A binder for this site on YabP, a sporulation protein from Bacillota, has to cope with mixed chemistry. The site is mostly β-strand, with greasy side chains close to acids and lysines, so covering the nonpolar surface risks burying a charge without a partner.

The target sequence: MEDRATKQHKVTLTDREMLDVSGIINVEKFTDENVILETEQGMLDIRGEKMHMKQLNLDGGLIIVEGHIKSLTYSEGTSSKEKGKGFLRNIFK

The starting design, a 121-residue nanobody: QWQLVESGGGLVQAGGSLRLSCTASGFTFSERTMAWYRQTAGNEREWVAFITSDGLTLYAKSVKGRFTISRDNAKNTVYLQMNSLKPEDTAVYYCATGPRPDTDEDAYDYWGQGTPVTVSS

Predicted starting complex, target first:
């Protein structure tokens, strides 16, 4: 069964302290320094400090993270490979 | 002295249900994140679910839709309702607590002894 793929993926960052992300499929990792989201546009790797989950509605494809946001990075393709085998995937970024 | 005591594990047929409980003492339960992990022999612990102090829940993809985490702050107890059990769910299940929600086990500073669950085919 596929996830609902029709919702728009949108990222709103306010003051680098409030991160509102829509169009998410799943939360792969959540820590106070790293949040990894599965989206229709690829895996989104969020780095920050003192991040906490302010809101989560996976049926609606929404997460709100509060904290100090340092970076947001997308990766393409499958996320199944180990770091040591990431060379070919990095070429396609 | 901080303690976490799991109960409710056992043997169940595939397709069946179990409810695990974890009762806490020695800390302010209502202010902490509670989580369930599981471990099979020879493997690292696998995160199953967490529930934040204000009730937000997150589940591992392998259990989403089948398992439900909940808490009762008046009883200092966190629960894991496990429905539609599969042989792959066979593991020792651990309760853990930490200051914040986290999918990495390193963020959890107190752990229970574990309760074994066996799902027969």
């Amino acid at each position: 069964m596929e996830d609902r793929a029709t919702k728009q993926h949108k990222v709103t960052l306010t003051d680098r302290e409030m991160l509102d992300v829509s169009g998410i499929i799943n939360v792969e990792k959540f820590t106070d320094e790293n949040v990894i989201l599965e989206t229709e546009q690829g895996m989104l790797d969020i780095r920050g400090e003192k991040m906490h989950m302010k809101q989560l509605n996976l049926d609606g494809g929404l997460i709100i993270v509060e904290g100090h946001i340092k970076s947001l990075t997308y990766s393409e393709g499958t996320s199944s490979k180990e770091k040591g085998k990431g060379f070919l995937r990095n070429i396609f970024k | 002295q901080w303690q976490l005591v799991e109960s409710g594990g056992g043997l169940v047929q595939a397709g069946g249900s179990l409810r695990l409980s974890c009762t806490a003492s020695g800390f302010t339960f209502s202010e902490r994140t509670m989580a369930w992990y599981r471990q099979t022999a020879g493997n690292e612990r696998e995160w199953v679910a967490f529930i934040t102090s204000d009730g937000l829940t997150l589940y591992a993809k392998s259990v989403k839709g089948r398992f439900t985490i909940s808490r009762d702050n008046a009883k200092n107890t966190v629960y894991l309702q496990m429905n539609s059990l599969k042989p792959e769910d066979t593991a020792v299940y651990y309760c853990a607590t930490g200051p914040r929600p986290d999918t990495d086990e390193d963020a959890y500073d107190y752990w229970g002894q574990g309760t074994p669950v066996t799902v027969s085919s």

Numbering is sequential along each chain and follows no antibody scheme. All structures and outcomes here were computed rather than measured.

## Mutant 1

Pro101→Met + Asp102→Leu, in the binder's CDR3, probably left it binding far less tightly, by prediction. Pro101 had grazed target Phe30, and Asp102 had rested on target Thr31. The mutant could not be placed reliably on YabP, so no new contacts explained the loss.

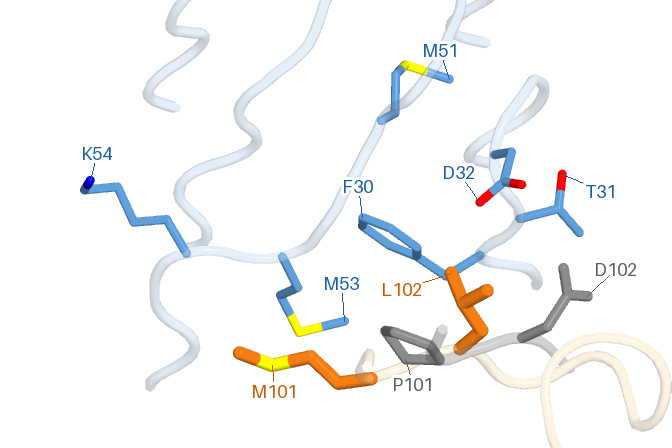
Pro101→Met + Asp102→Leu near target Phe30, Thr31 and Asp32, with old side chains gray, new ones orange and target residues blue. In every panel, a dashed line is a polar contact in that particular model; some don't hold up in repeat predictions, and the text doesn't count them.

## Mutant 2

The thing to know about Thr57→Ile + Asp102→Asn is that it strengthened the predicted interaction, giving a new best design so far. CDR2 position 57 only brushed target Leu56 either way. Asn102 kept the contact with target Thr31 while removing a negative charge beside target Asp32. That plausibly relieved repulsion, though neither swap was tested alone.

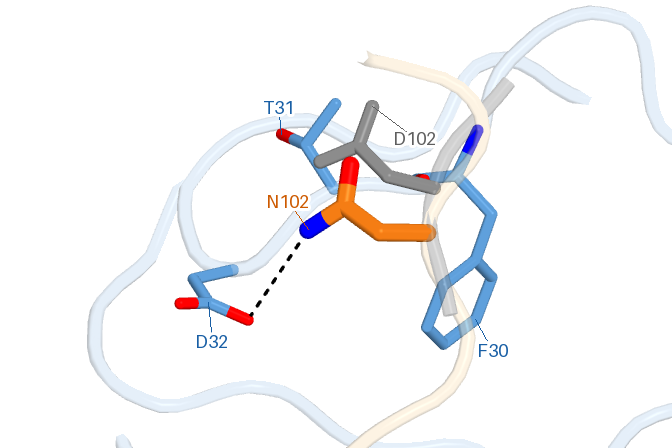
Asp102→Asn beside target Phe30, Thr31 and Asp32.

## Mutant 3

The binder with Ile57→Phe was predicted to be comparable to the best design so far, so Ile57 stayed. Both side chains merely skimmed target Leu56, suggesting that a larger ring had little to reach there.

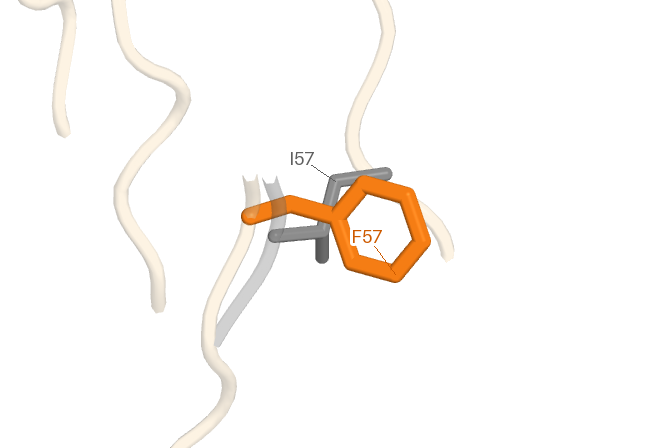
Ile57→Phe, with no target residue close enough to draw.

## Mutant 4

In the Arg100→Ile mutant, the modelled hold on the target was weaker. This CDR3 arginine had formed a salt bridge with target Asp32, whereas isoleucine simply lay against the acid. A hydrocarbon was probably a poor neighbour for that charge, and Arg100 stayed.

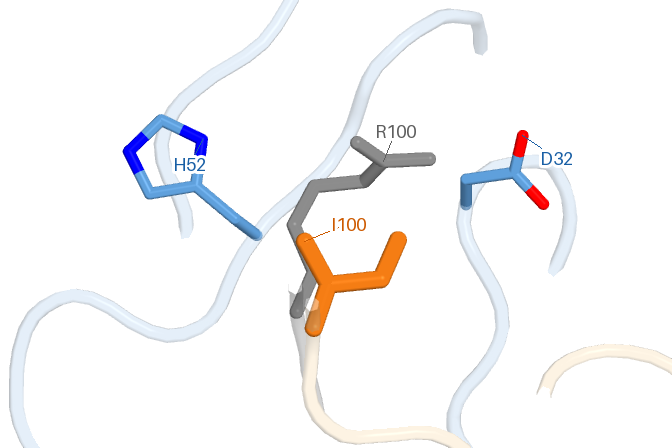
Arg100→Ile near target Asp32 and His52.

## Mutant 5

With Asn102→Ser + Ala107→Gly, computed binding was stronger than in the best design so far, and both CDR3 swaps were kept. Asn102 had leaned on target Thr31, while the smaller serine only grazed it and Phe30. Position 107 had no lasting contact in either form.

Elsewhere, binder Leu56 gained packing against target Lys54, binder Pro101 settled on target Phe30, and binder Asp104 formed a salt bridge with target Lys29. The smaller residues may have let the loop seat differently.

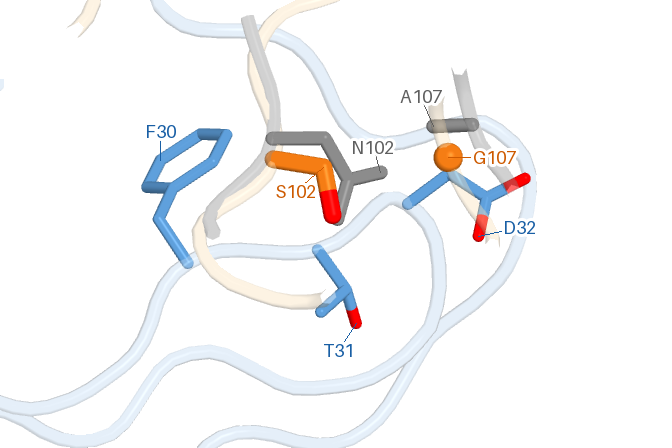
Asn102→Ser + Ala107→Gly, with target Phe30, Thr31 and Asp32.

## Mutant 6

Arg100→Ser + Thr103→Leu appeared to impair predicted binding severely. Arg100 had paired with target Asp32. CDR3's Thr103 had packed against target Lys29 and Phe30, hydrogen bonding to the Phe30 backbone through both its own backbone and its hydroxyl. The swaps removed the charge and that hydroxyl, but with no dependable model of the complex, the cause stayed open.

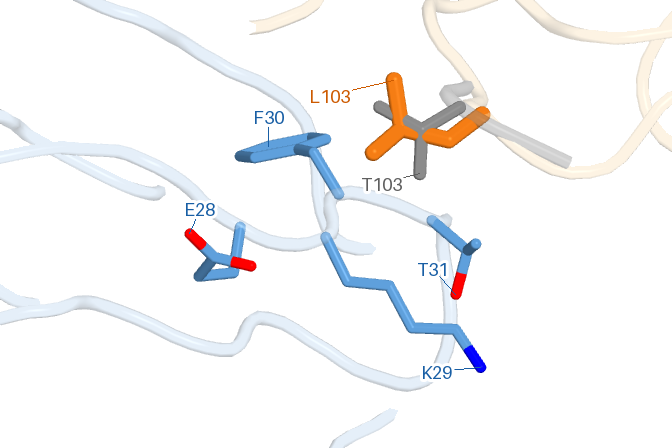
Thr103→Leu laid onto the earlier design's pose, near target Glu28, Lys29, Phe30 and Thr31.

## Mutant 7

Glu105→Ala + Asp106→Ser probably left predicted binding about as tight, and was not adopted. Neither CDR3 position touched the target steadily before or after, which may be why two acids could go at little cost.

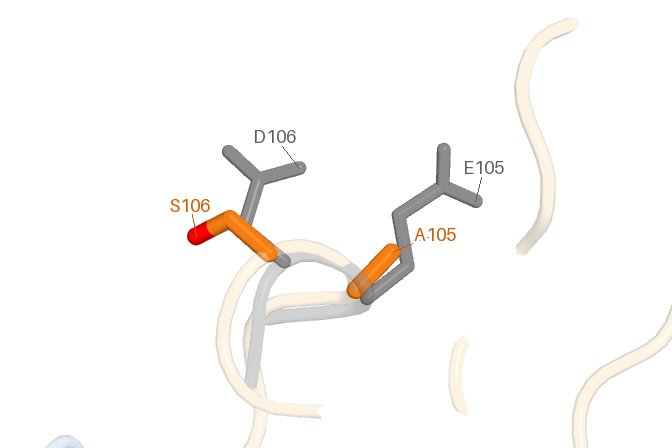
Glu105→Ala + Asp106→Ser, with no target residue near enough to show.

## Mutant 8

Leu58→Asn greatly weakened the modelled interaction. This CDR2 leucine had nestled against target Val27 and Leu56. Asparagine still touched Val27 and hydrogen bonded to its backbone, but let go of target Leu56.

Binder Lys64 gained a hydrogen bond to target Asn26, while binder Leu56 lost target Lys54 and binder Arg100 lost its salt bridge. The new hydrogen bonds apparently could not make up for the lost contacts, perhaps because an amide must shed water to occupy a greasy patch.

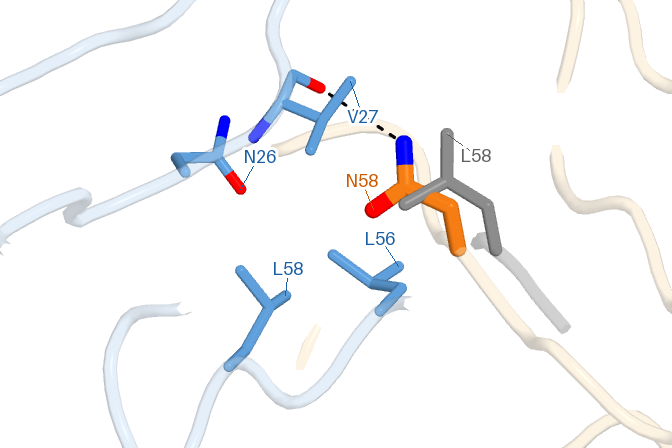
Binder Leu58→Asn beside target Asn26, Val27, Leu56 and Leu58.

## Mutant 9

The binder with Leu58→Val + Pro101→Trp was a far weaker predicted hit, with no trustworthy placement on YabP. Valine may have been too short to span target Val27 and Leu56, or tryptophan too bulky for proline's spot on target Phe30. The pair could not distinguish these explanations.

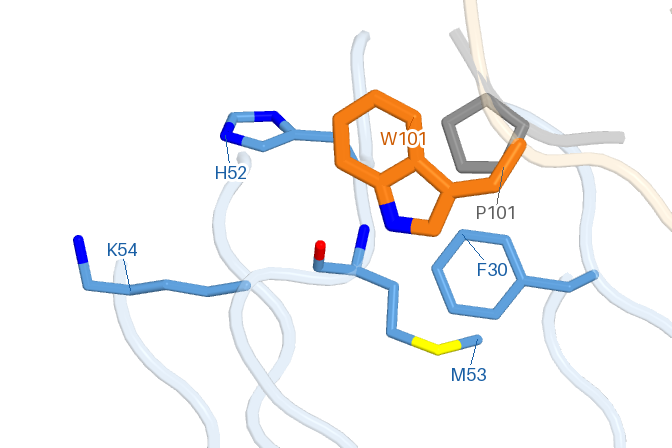
Pro101→Trp near target Phe30, His52, Met53 and Lys54.

## Mutant 10

In the Pro101→Ala mutant, the predicted hold was stronger, making it the best design so far. Proline had packed against target Phe30, whereas alanine only brushed Phe30 and Thr31, so the contacts did not explain the gain. Removing proline's ring may have relaxed the CDR3 backbone without adding bulk.

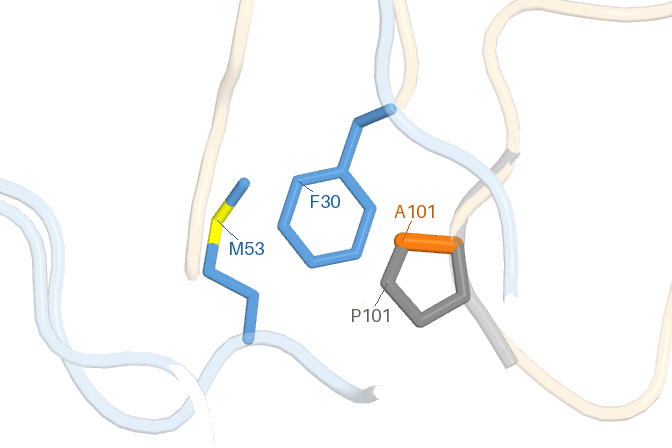
Pro101→Ala near target Phe30 and Met53.

## Mutant 11

With Phe50→Val + Ser102→Tyr, computed binding was weaker than in the best design so far. In CDR2, valine gave up the ring's contact with target Met53. Tyr102 reached much further than serine, covering target Phe30, Thr31 and Asp32 and hydrogen bonding to the target Met51 backbone.

Binder Leu56 and Arg100 picked up target Leu56 and His52 respectively, but binder Asp104 lost its salt bridge. The added contacts seemingly did not repay the losses.

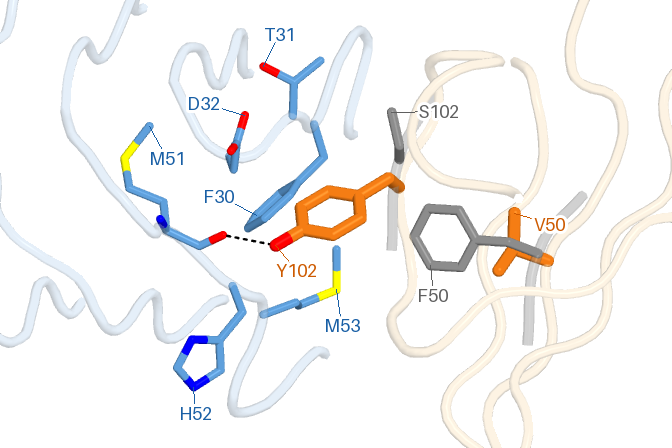
Phe50→Val + Ser102→Tyr, with target Phe30 to Asp32 and Met51 to Met53.

## Mutant 12

Phe50→Leu + Thr103→Asn appeared to impair modelled binding badly. Leucine also failed to hold target Met53, hinting that the methionine suited an aromatic face. Asn103 kept the backbone pairing and hydrogen bonded to the backbones of target Glu28 and Phe30, but no longer packed against Phe30. Binder Asp104 again lost target Lys29, and either swap could have been responsible.

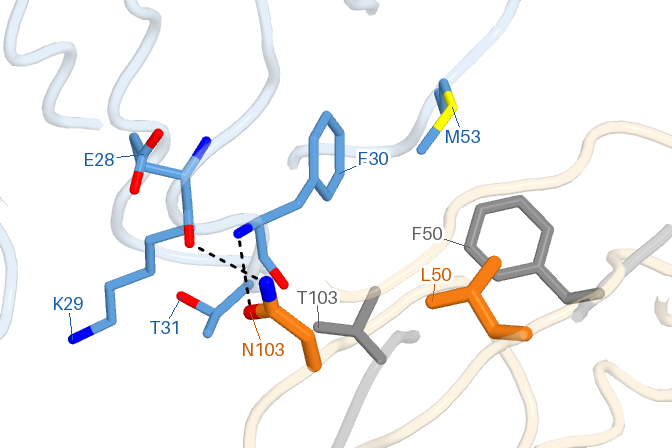
Phe50→Leu + Thr103→Asn, with target Glu28, Lys29, Phe30 and Met53.

## Mutant 13

Thr103→Val was predicted to leave the binder holding far less tightly. No reliable complex emerged, but the chemistry was informative, since valine has nearly threonine's shape with a methyl in place of the hydroxyl. This lone swap pointed to the hydroxyl's bond with the target Phe30 backbone as an anchor.

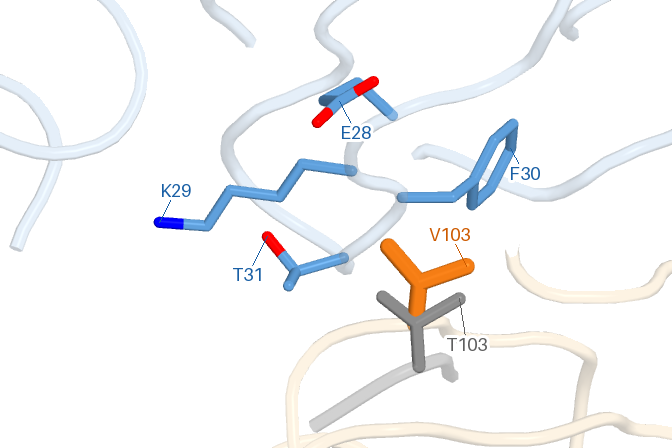
Thr103→Val near target Glu28, Lys29, Phe30 and Thr31.

## Mutant 14

The thing to know about Leu58→Ile + Ala101→Ile is that it sharply weakened the predicted interaction. Ile58 kept target Leu56 but traded Val27 for Met53, while Ile101 only grazed target Phe30. The binder shifted, so that its Arg100 reached target His52, its Phe50 left target Met53, and its framework Lys61 lost a salt bridge with target Glu38. Branching near the backbone at either position may have upset the fit.

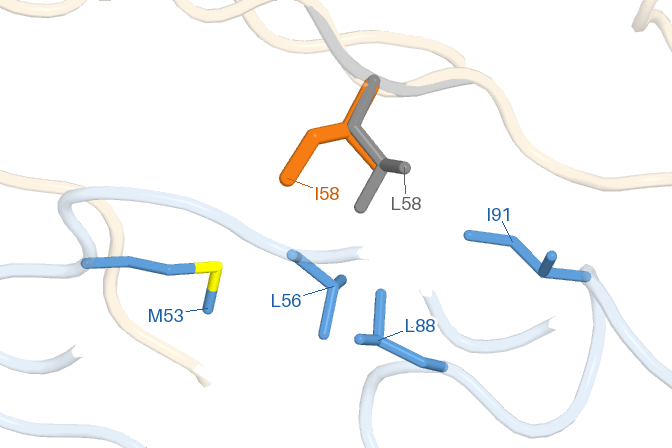
Leu58→Ile, with the old binder laid onto the new pose, near target Met53, Leu56, Leu88 and Ile91.

## Mutant 15

The binder with Leu56→Ile + Arg100→His was a stronger predicted hit and became the best design so far. CDR2's Ile56 kept leucine's contacts with target Met53, Lys54 and Gln55 and added target Leu56. His100 exchanged the salt bridge with target Asp32 for packing against target His52. Broader nonpolar coverage, contact between the two rings, or both could have helped.

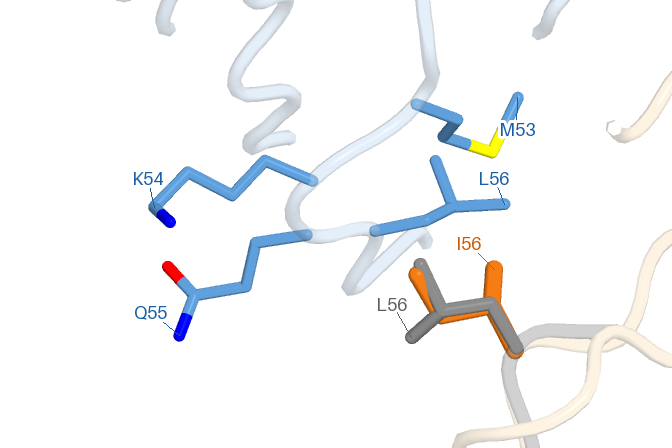
Binder Leu56→Ile beside target Met53, Lys54, Gln55 and Leu56.

## Mutant 16

In the Thr103→Ile + Asp104→Val mutant, the expected hold was far weaker, and no credible pose was found. The swaps removed both the hydroxyl that bonded to target Phe30 and the acid that paired with target Lys29 while resting on Thr31. Nonpolar side chains could supply neither polar interaction.

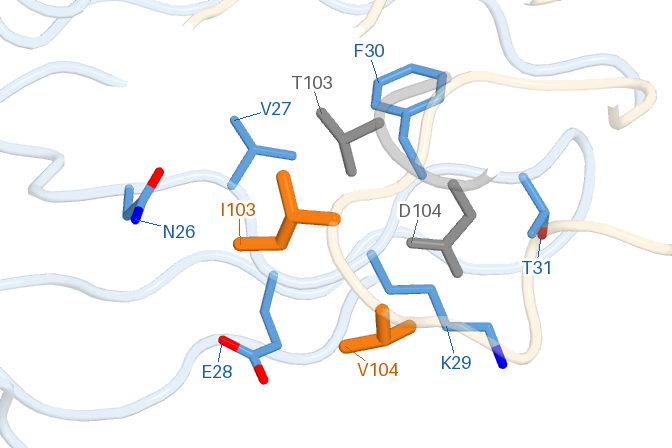
Thr103→Ile + Asp104→Val along target Asn26 to Thr31.

## Mutant 17

With Ile57→Thr + His100→Arg, both returns to starting residues, computed binding was weaker than in the best design so far. Position 57 still skimmed target Leu56. Arg100 regained the salt bridge with target Asp32 while keeping His52, and binder Ala101 gained packing on target Phe30. These contacts did not account for the decline.

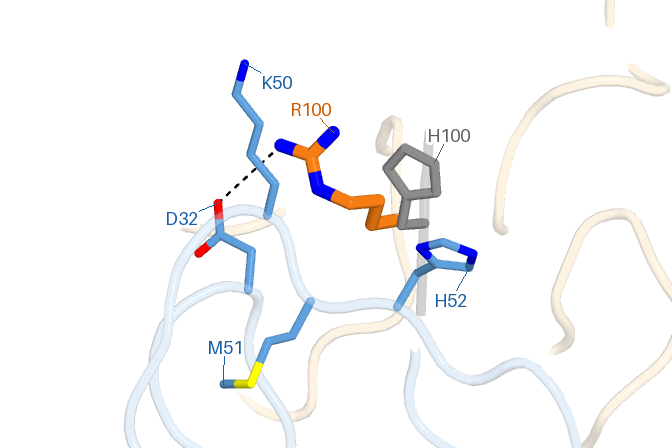
His100→Arg near target Asp32, Lys50, Met51 and His52.

## Mutant 18

His100→Gly + Thr103→Ser appeared to impair predicted binding heavily. Glycine lost target His52. Serine kept both hydrogen bonds to target Phe30 but lost the packing against it and Lys29, although binder Ala101 gained contact with Phe30. Threonine's methyl may therefore matter too, but the glycine prevented a clean test.

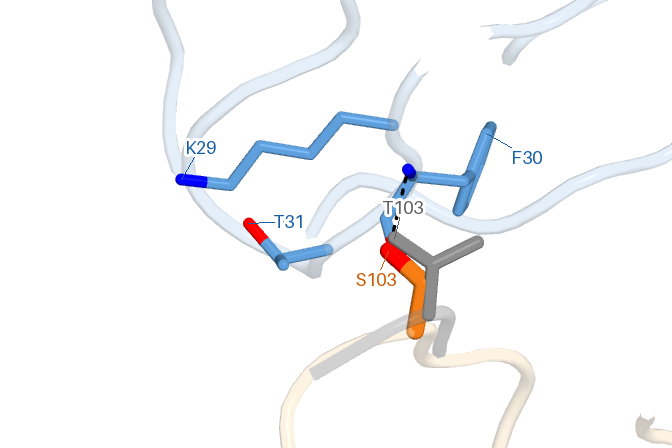
Thr103→Ser beside target Lys29, Phe30 and Thr31.

## What the predictions favor

The overall best was mutant 15, carrying Leu56→Ile + Thr57→Ile + Arg100→His + Pro101→Ala + Asp102→Ser + Ala107→Gly relative to the start. Its interface was confidently modelled, and its predicted binding was far better than the starting design's.

Its sequence: QWQLVESGGGLVQAGGSLRLSCTASGFTFSERTMAWYRQTAGNEREWVAFITSDGIILYAKSVKGRFTISRDNAKNTVYLQMNSLKPEDTAVYYCATGPHASTDEDGYDYWGQGTPVTVSS

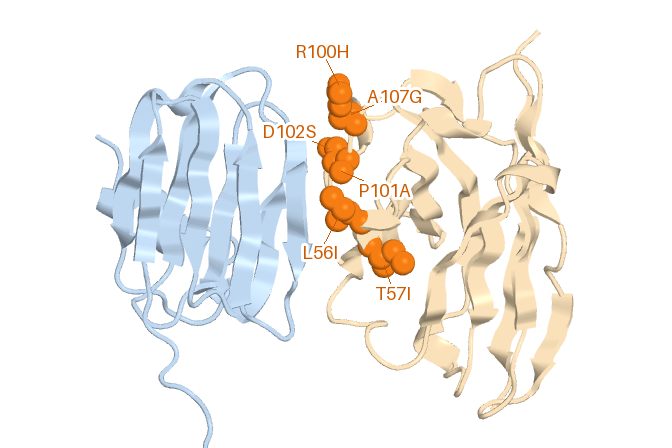
The whole final complex, with the target pale blue, the binder pale orange and side chains that differ from the start as orange spheres.

In CDR2, the predictions favor well-fitted hydrophobic residues: Phe50 on target Met53, Ile56 along target Met53 to Leu56, and Leu58 across target Val27 and Leu56. In CDR3, they favor Thr103, which both packs against target Lys29 and Phe30 and hydrogen bonds to the Phe30 backbone. Around these, binder Asp104 pairs with target Lys29, binder Lys61 pairs with target Glu28 and Glu38, and binder His100 rests on target His52. Small, uncharged residues seem to suit binder positions 101 and 102.

Single swaps argue against asparagine at binder position 58, isoleucine at 100 and losing the hydroxyl at 103. Paired swaps suggest, less firmly, avoiding bulk at 101, β-branching at 58 and loss of the ring at 50.